The target is a hemerythrin domain-containing protein from Kitasatospora, or possibly one domain of it.

Target sequence: MAESVIELIVRDHRAMLRLCGRLRNGEEGRRSALGELDELARAHFRAVEHYVHPLVSRELSDQEPGAGQIAAIDLRAERLLALLARGTAGPDSDRVADGVVDAITEHIRSEEAEVLPALSGAVAPERLEALGELYRADRVPRPEAVPGFAAPPGR

The binder is a minibinder of 91 residues.

Starting design: DDDDDDDDYYDATIRFLRAIIDYFKERGLLSDEQERKLDRLIADLQNDDDDDRDRAIDEILEYLYRIFKNSPYGRVFRRLFRAFFRFLATV

Predicted structure:
């Protein structure tokens, strides 16, 4: 039985939350988690923008402002990840890392509370499985790369 | 290798935001109220406190998205800023 895009998204969200926890666990945890989190989060944002958000945007854009704001939340996460990647040290790094965690947490809460239910209501189960195939393929575009997106980090 | 790199990030981000806002102003894509609010938010970016600058940048991005989310500019807006922030991460 093929996995639905909803199951794959929730799995990615859980992996992102674990990486967020590592990001806040001291400088060594932050350095080891930042690259993985940046790669996973950006791949996830791109994939849901391609295959998920357009399918529910008609239902949510005017009636569910939270879902309509998820693009702004994603931009904030990407901005703060870029700032953190420049290697800012000390207290500014801690504040930026907290900002990354807050933005990613808000993305997950908004997407799971509003976007995923709307998708489930708008799309038949067979199509959710087909979207799962597209979502999975889009997250791992390099054939030789180890798929860091498909498995939990640190396993 | 010091705080100058962070100032360059904020300066570049502020200049990019001003350019985007000016682009929409020149094309009549913003109402008078929207222009005034963006002008006030841009003025807030003159603060020296990084927390205040981060909040102002995020508020500008959120407001711009709200204005354009239901138009063709919404996707262009996101791709443009995504590319910009990726560029800043590598320099």
């Amino acid at each position: 039985m093929a996995e639905s895009v909803i199951e794959l998204i929730v799995r990615d969200h859980r992996a992102m939350l674990r990486l967020c926890g590592r990001l806040r666990n001291g400088e060594e945890g932050r350095r080891s988690a930042l690259g993985e989190l940046d790669e996973l989060a950006r791949a996830h944002f791109r994939a849901v923008e391609h295959y998920v958000h357009p399918l529910v945007s008609r239902e949510l854009s005017d009636q569910e402002p939270g879902a309509g704001q998820i693009a702004a939340i994603d931009l904030r996460a990407e901005r703060l990840l870029a700032l953190l990647a420049r290697g800012t040290a000390g207290p500014d790094s801690d504040r930026v890392a907290d900002g990354v965690v807050d933005a990613i947490t808000e993305h997950i809460r908004s997407e799971e509370a509003e976007v995923l239910p709307a998708l489930s209501g708008a799309v038949a189960p067979e199509r959710l499985e087909a979207l799962g195939e597209l979502y999975r393929a889009d997250r791992v575009p390099r054939p030789e790369a180890v798929p860091g997106f498909a498995a939990p980090p640190g396993r | 290798d010091d705080d100058d790199d962070d100032d360059d990030y904020y300066d570049a981000t502020i200049r990019f935001l001003r350019a985007i806002i000016d682009y929409f102003k020149e094309r009549g894509l913003l109402s008078d109220e929207q222009e005034r609010k963006l002008d006030r938010l841009i003025a807030d970016l003159q603060n020296d406190d990084d927390d205040d600058r981060d909040r102002a940048i995020d508020e500008i991005l959120e407001y711009l998205y709200r204005i354009f989310k239901n138009s063709p500019y919404g996707r262009v807006f996101r791709r443009l800023f995504r590319a910009f922030f990726r560029f800043l991460a590598t320099v």

The site is mostly helical. It centres on the target's stretch from Gly68 to Arg86, which mixes small, hydrophobic and charged side chains, with Arg42 and Glu49 on one flank and Asp92 and Arg95 on the other. All structures and outcomes here are computed, not measured. Each mutant alters the binder and is compared with the working design, the best one up to that point.

How would Arg78Leu change the interaction with the target?

Result: It is predicted to strengthen it. Arg78, in the binder's fourth helix, forms a salt bridge with the target's Glu49 and lies against Ala71 and Leu75. Leucine keeps only the Ala71 contact, but the binder's Leu61, Phe81 and Phe85 now reach the target's Leu75. A shorter, uncharged side chain seems to let this hydrophobic cluster close up. The mutant becomes the working design.

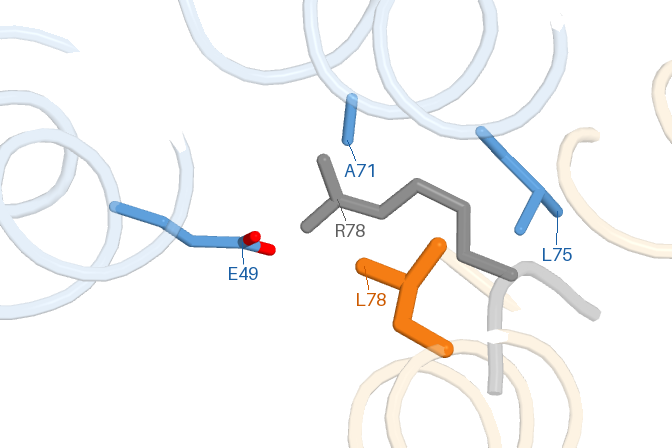
Arg78Leu beside Glu49, Ala71 and Leu75, with the old side chain gray, the new one orange and the target's residues blue. Dashes in these pictures mark polar contacts in a single prediction; some don't hold up in repeat predictions, and the text doesn't count them.

Would Ile57Ala tighten or loosen the grip on the target?

Result: Loosen it, by prediction. Ile57, in the third helix, rests on the target's Arg79. Alanine still touches it, but the binder's Tyr9 loses a hydrogen bond to that arginine, and its Phe85 leaves the target's Leu75. Isoleucine's bulk may help hold Arg79 in position. Ile57 stays.

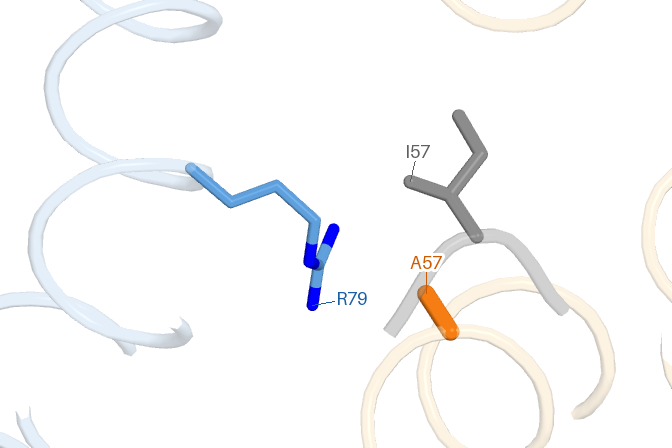
Ile57Ala beside the target's Arg79.

Tighter or looser binding after Ala89Gly?

Result: Tighter, in the model. Ala89, near the end of the fourth helix, sits against the target's Ala82, which glycine only grazes. The binder's Tyr9 now reaches Ala82, and its Arg75 and Leu78 meet the target's Glu49, although Leu61 and Phe85 slip off the target's Leu75. Removing the methyl group may allow a better seating, but these mixed shifts give no clear explanation. Gly89 is carried forward.

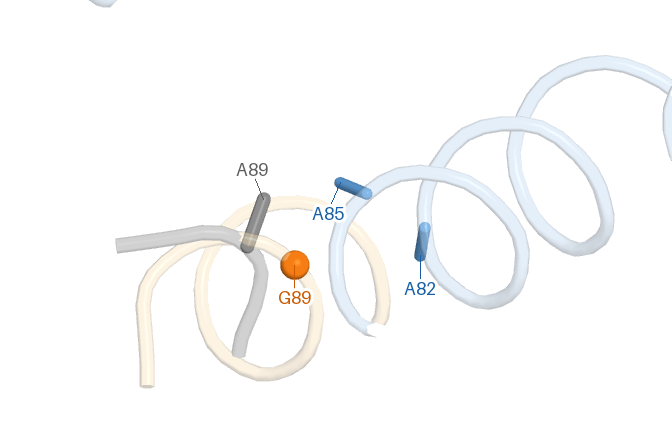
Ala89Gly beside the target's Ala82 and Ala85.

How would Asp58Phe together with Leu88Ile change the interaction?

Result: It is predicted to weaken it greatly. In the working design, Asp58 of the third helix lies against the target's Arg76 and pairs with Arg79, while Leu88 of the fourth makes a backbone hydrogen bond to the target's Arg86. The mutant cannot be placed reliably. Losing an acid between arginines is a plausible cause, but neither change is tested alone. Both are dropped.

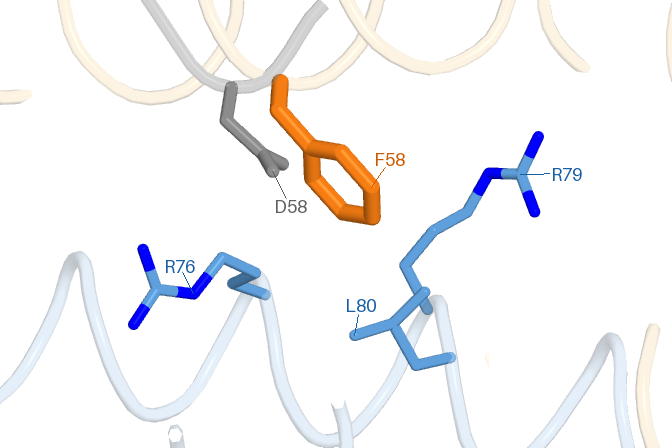
Asp58Phe beside the target's Arg76, Arg79 and Leu80.

Would Tyr10His tighten or loosen the grip?

Result: Loosen it sharply, according to the prediction. Tyr10, in the first helix, only brushes the target's Leu83 and Arg95, and histidine makes no lasting contact. Farther away, the binder's Arg75 and Arg82 lose their salt bridges to the target's Glu49. The effect seems indirect, perhaps through how the binder's helices settle together. Tyr10 stays.

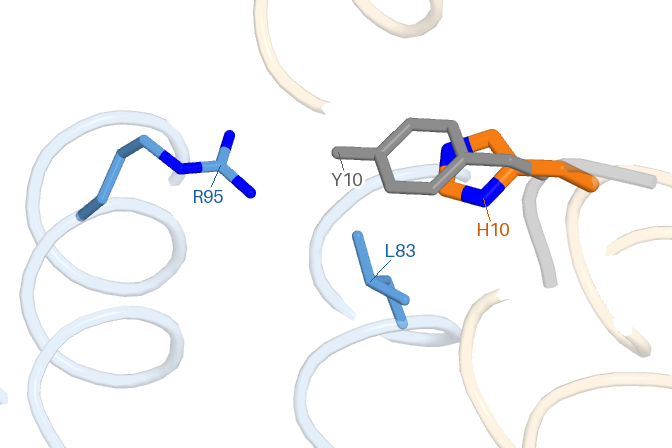
Tyr10His near the target's Leu83 and Arg95.

Tighter or looser binding after Asp5Ile with Tyr65Ile?

Result: Tighter, as modelled. In the third helix, Tyr65 by now rests only on the target's Ala71, whereas isoleucine covers Gly68, Ala71 and Ala72, a patch of small residues suited to a compact hydrophobic partner. In the opening loop, Ile5 gives up aspartate's backbone hydrogen bond to the target's Arg86, but the binder's Asp6 forms a salt bridge with that arginine. The binder's Arg82 lets go of the target's Glu49. The credit cannot be divided, and both changes enter the working design.

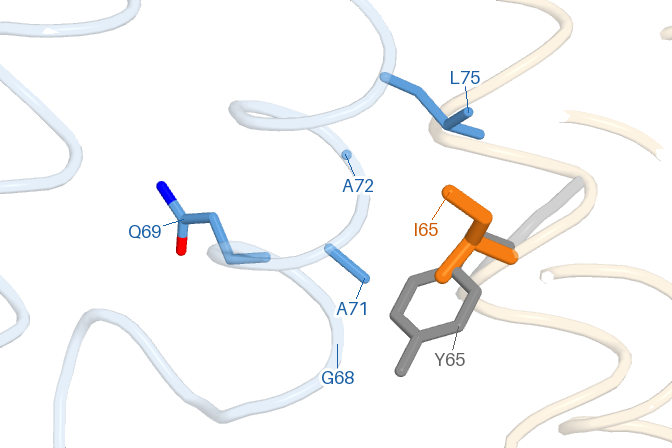
Tyr65Ile beside the target's Gly68, Gln69, Ala71, Ala72 and Leu75.

How would Asp2Ser change the interaction?

Result: It likely wouldn't change it, going by the prediction. Asp2, near the tip of the opening loop, has no regular partner, and serine merely skims the target's Asp92. Little appears to depend on this side chain, and the working design keeps Asp2.

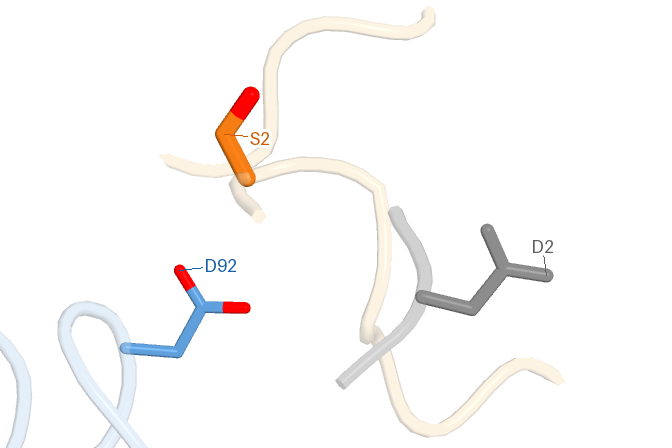
Asp2Ser near the target's Asp92, with the old binder laid onto the new pose.

Would Tyr9His tighten or loosen the grip?

Result: The model has it loosening. Tyr9, in the first helix, hydrogen-bonds to the backbone and side chain of the target's Arg79 and lies against Leu83 and Arg86. Histidine touches Arg79 and Leu83 without those bonds, probably because it lacks tyrosine's reach and hydroxyl. The binder's Asp6 and Leu88 also lose their polar links to the target's Arg86. Tyr9 stays.

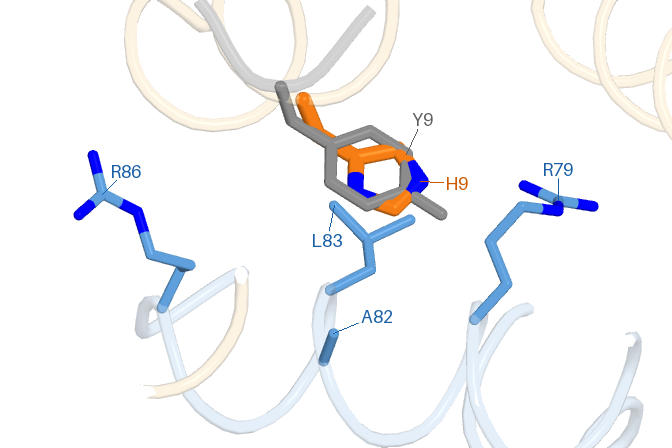
Tyr9His among the target's Arg79, Ala82, Leu83 and Arg86.

Tighter or looser binding after Asp54Trp?

Result: Much looser, by prediction. Asp54, in the third helix, forms salt bridges with the target's Arg79 and Arg95. Tryptophan trades them for a backbone hydrogen bond to Arg79 and contact with Leu80, Leu83, Arg95 and Val96. The binder shifts, and its Tyr9 loses hold of the Arg79 backbone. Extra hydrophobic contact apparently cannot replace a small acid between positive charges. The change is dropped.

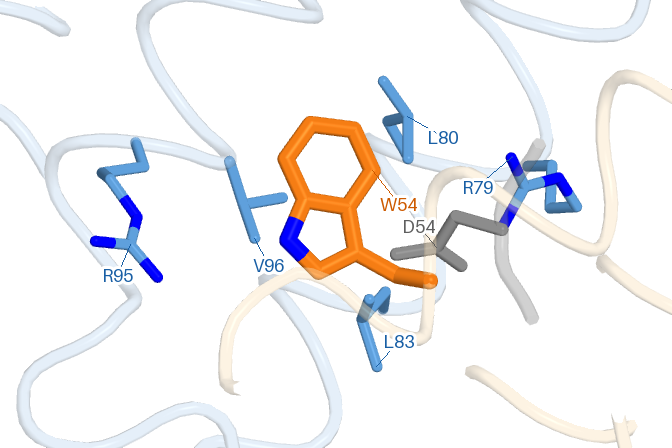
Asp54Trp among the target's Arg79, Leu80, Leu83, Arg95 and Val96.

How would Phe85Tyr change the interaction?

Result: It is expected to weaken it. Phe85, in the fourth helix, lies against the target's Leu75 and Arg79. Tyrosine keeps Arg79 but leaves Leu75 for Glu78 and Ala82. The added hydroxyl may fit poorly in the hydrophobic cluster, pushing the ring aside. Phe85 stays.

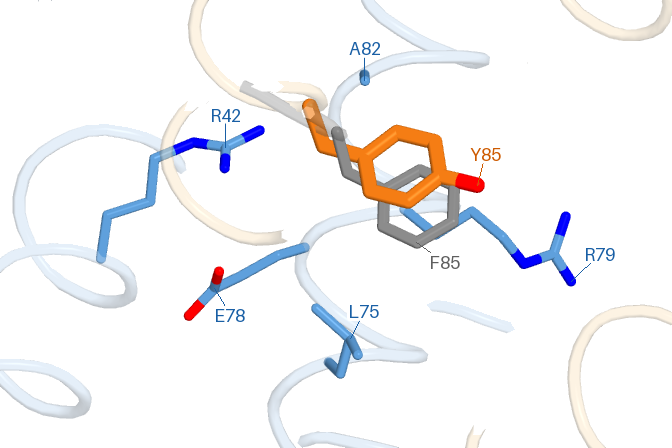
Phe85Tyr among the target's Arg42, Leu75, Glu78, Arg79 and Ala82.

Would Tyr9His together with Ile20Leu tighten or loosen the grip?

Result: Loosen it, in the prediction. His9 again lacks the hydrogen bonds to the target's Arg79, and the binder's Asp6 and Leu88 again lose their links to the target's Arg86. Position 20, in the first helix, stays off the target with either side chain. The mutant resembles Tyr9His alone, so Ile20Leu seems to add little. Neither is kept.

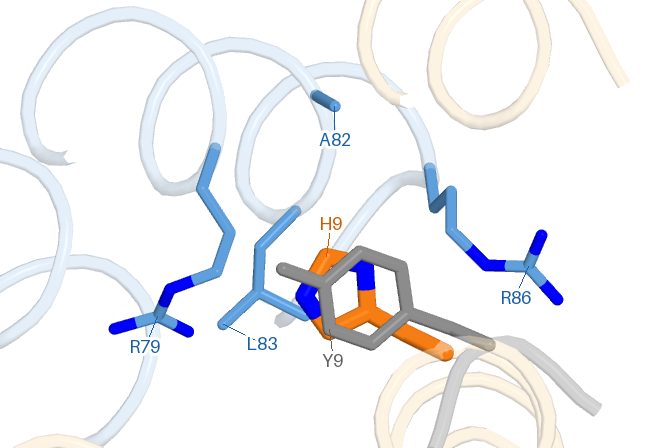
Tyr9His, in the mutant that also carries Ile20Leu, among the target's Arg79, Ala82, Leu83 and Arg86.

Tighter or looser binding after Arg15Glu?

Result: Far looser, as computed. Neither side chain at this first-helix position holds on to the target, yet the binder moves. Its Tyr9 loses the target's Leu83 and the Arg79 backbone, and new salt bridges from its Asp54 and Glu62 to the target's Arg86 and Arg76 do not compensate. Reversing a charge near the binder's acidic opening stretch may disturb its own structure, though the contacts cannot show this. Arg15 stays.

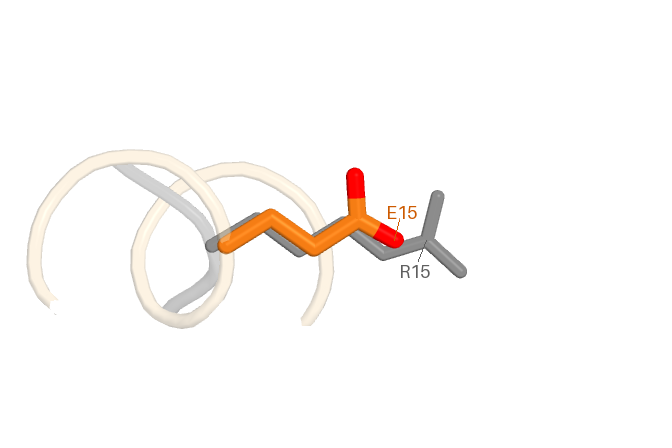
Arg15Glu, with the old binder laid onto the new pose and no target residue close enough to draw.

How would Tyr10Glu change the interaction?

Result: It is predicted to weaken it greatly. Tyr10's light touch on the target's Leu83 disappears, which is too little to explain the drop. Since histidine also fares badly here, the large aromatic ring may support the binder's own shape. Tyr10 is retained.

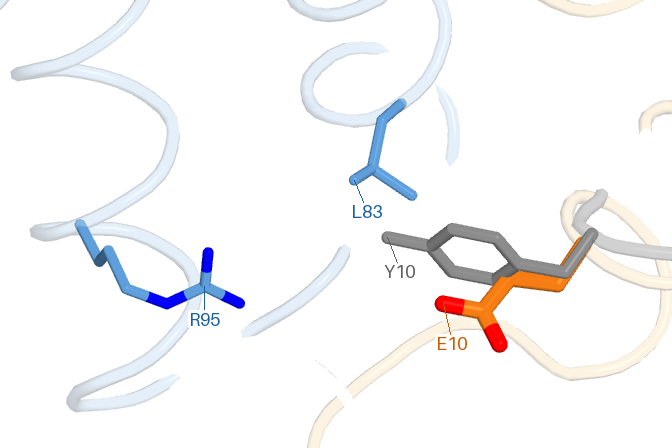
Tyr10Glu near the target's Leu83 and Arg95.

Would Ala12Leu together with Phe85Tyr tighten or loosen the grip?

Result: Loosen it severely, in the model. Ala12, in the first helix, has no regular target partner, while Phe85 covers the target's Leu75 and Arg79. No trustworthy arrangement emerges for the mutant. Phe85Tyr alone costs less, so leucine may add crowding within the binder, alone or in combination with the tyrosine. Both changes are dropped.

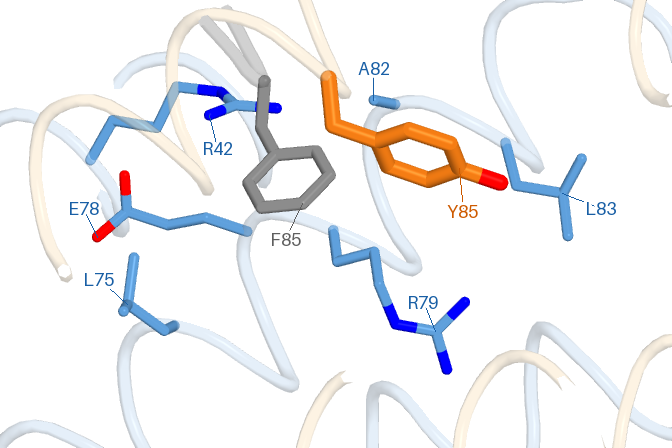
Phe85Tyr near the target's Leu75, Glu78, Arg79 and Ala82, with the mutant laid onto the earlier design's pose.

Tighter or looser binding after Asp6Ile with Ile57Ala?

Result: Much looser, by prediction, with the binder's placement left uncertain. The pair removes the opening loop's salt bridge to the target's Arg86 and trims the side chain resting on the target's Arg79. Ile57Ala is already unfavorable by itself, so Asp6Ile's share is unknown. Neither is kept.

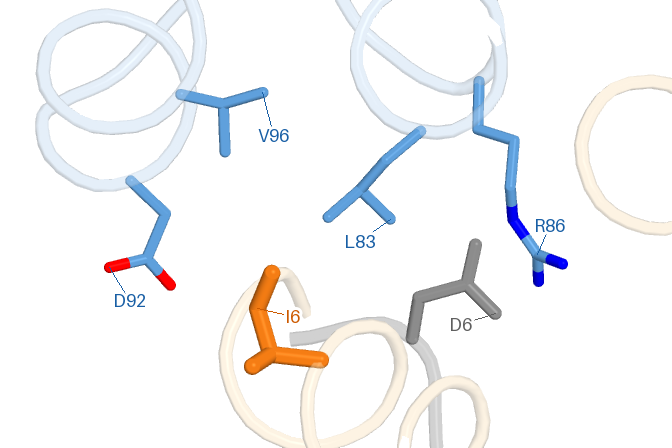
Asp6Ile near the target's Leu83, Arg86, Asp92 and Val96.

How would Tyr9Val change the interaction?

Result: It is modelled to weaken it greatly. Valine still touches the target's Leu83 and Arg86, but its side chain cannot hydrogen-bond to Arg79. The binder's Asp6 also loses its salt bridge to the target's Arg86. As with histidine, the likely shortfall is tyrosine's long ring and hydroxyl. Tyr9 stays.

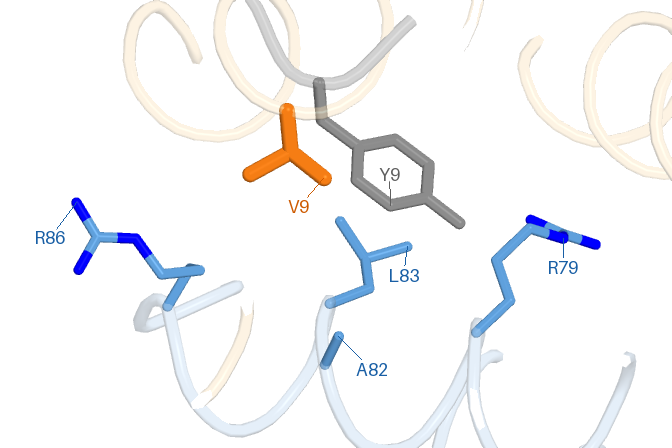
Tyr9Val among the target's Arg79, Ala82, Leu83 and Arg86.

Would Tyr9Phe together with Arg82Gly tighten or loosen the grip?

Result: Loosen it sharply, as predicted. Phe9 lies against the target's Arg79, Ala82, Leu83 and Arg86, but makes no hydrogen bonds. Arg82, in the binder's fourth helix, covers the target's Phe45 and pairs with Asp74 and Glu78, whereas glycine offers only a backbone hydrogen bond to Arg42. Glycine also tends to destabilize helices. Either change could be responsible, and both are dropped.

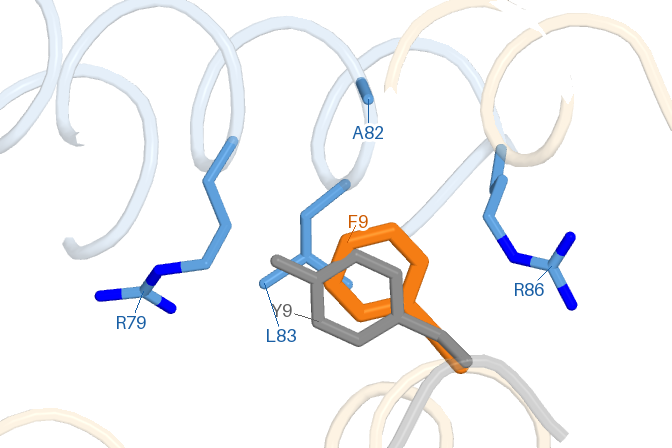
Tyr9Phe among the target's Arg79, Ala82, Leu83 and Arg86.

Tighter or looser binding after Ile57Ala on the present working design?

Result: Much looser, in the model. Alanine still touches the target's Arg79, but the binder's Tyr9 again loses a hydrogen bond to it. The binder's Arg75 and Phe85 gain contacts with the target's Glu49 and Glu78 without making up the loss. The repeat supports the idea that isoleucine braces Arg79. Ile57 stays.

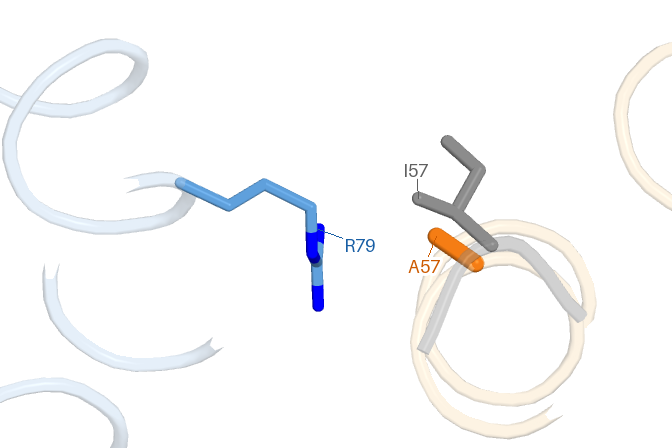
Ile57Ala next to the target's Arg79.

The best design overall carries Asp5Ile, Tyr65Ile, Arg78Leu and Ala89Gly. It is predicted to bind far better than the starting design, with a confidently modelled interface.

Final design: DDDDIDDDYYDATIRFLRAIIDYFKERGLLSDEQERKLDRLIADLQNDDDDDRDRAIDEILEYLIRIFKNSPYGRVFLRLFRAFFRFLGTV

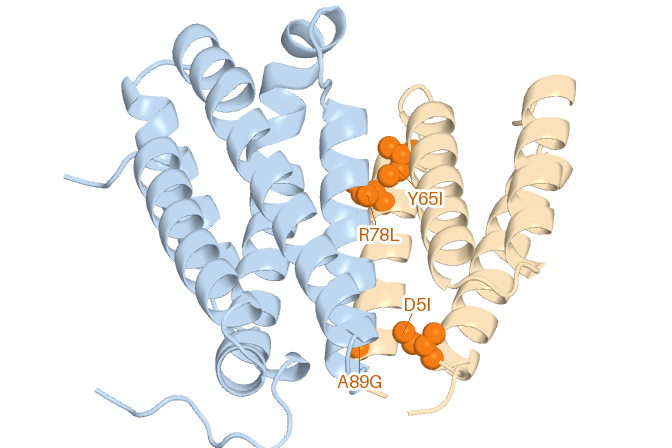
The whole final complex, with the target pale blue, the binder pale orange and the side chains that differ from the start as orange spheres.

What does this target want from a binder?

The predictions favor surrounding the target's Arg79 with tyrosine at binder position 9 for hydrogen bonds, isoleucine at 57 for support, and aspartate at 54, which also pairs with the target's Arg95. The binder's Asp58, Asp6 and Arg82 meet opposite charges at the target's Arg79, Arg86 and Asp74/Glu78, respectively. They look worth keeping, though each is changed only alongside another residue.

Over the target's Gly68, Ala71, Ala72 and Leu75, the predictions favor hydrophobic side chains: the binder's Leu61, Ile65, Leu78, Phe81 and Phe85. The gain from Ile65 is seen only together with Ile5. Glycine is preferred to alanine at binder position 89.

In the binder, the predictions argue against shrinking positions 9 or 57, putting a bulky ring at 54, or adding a hydroxyl at 85. They also favor leaving Tyr10 and Arg15 in place, even though these make little or no contact with the target.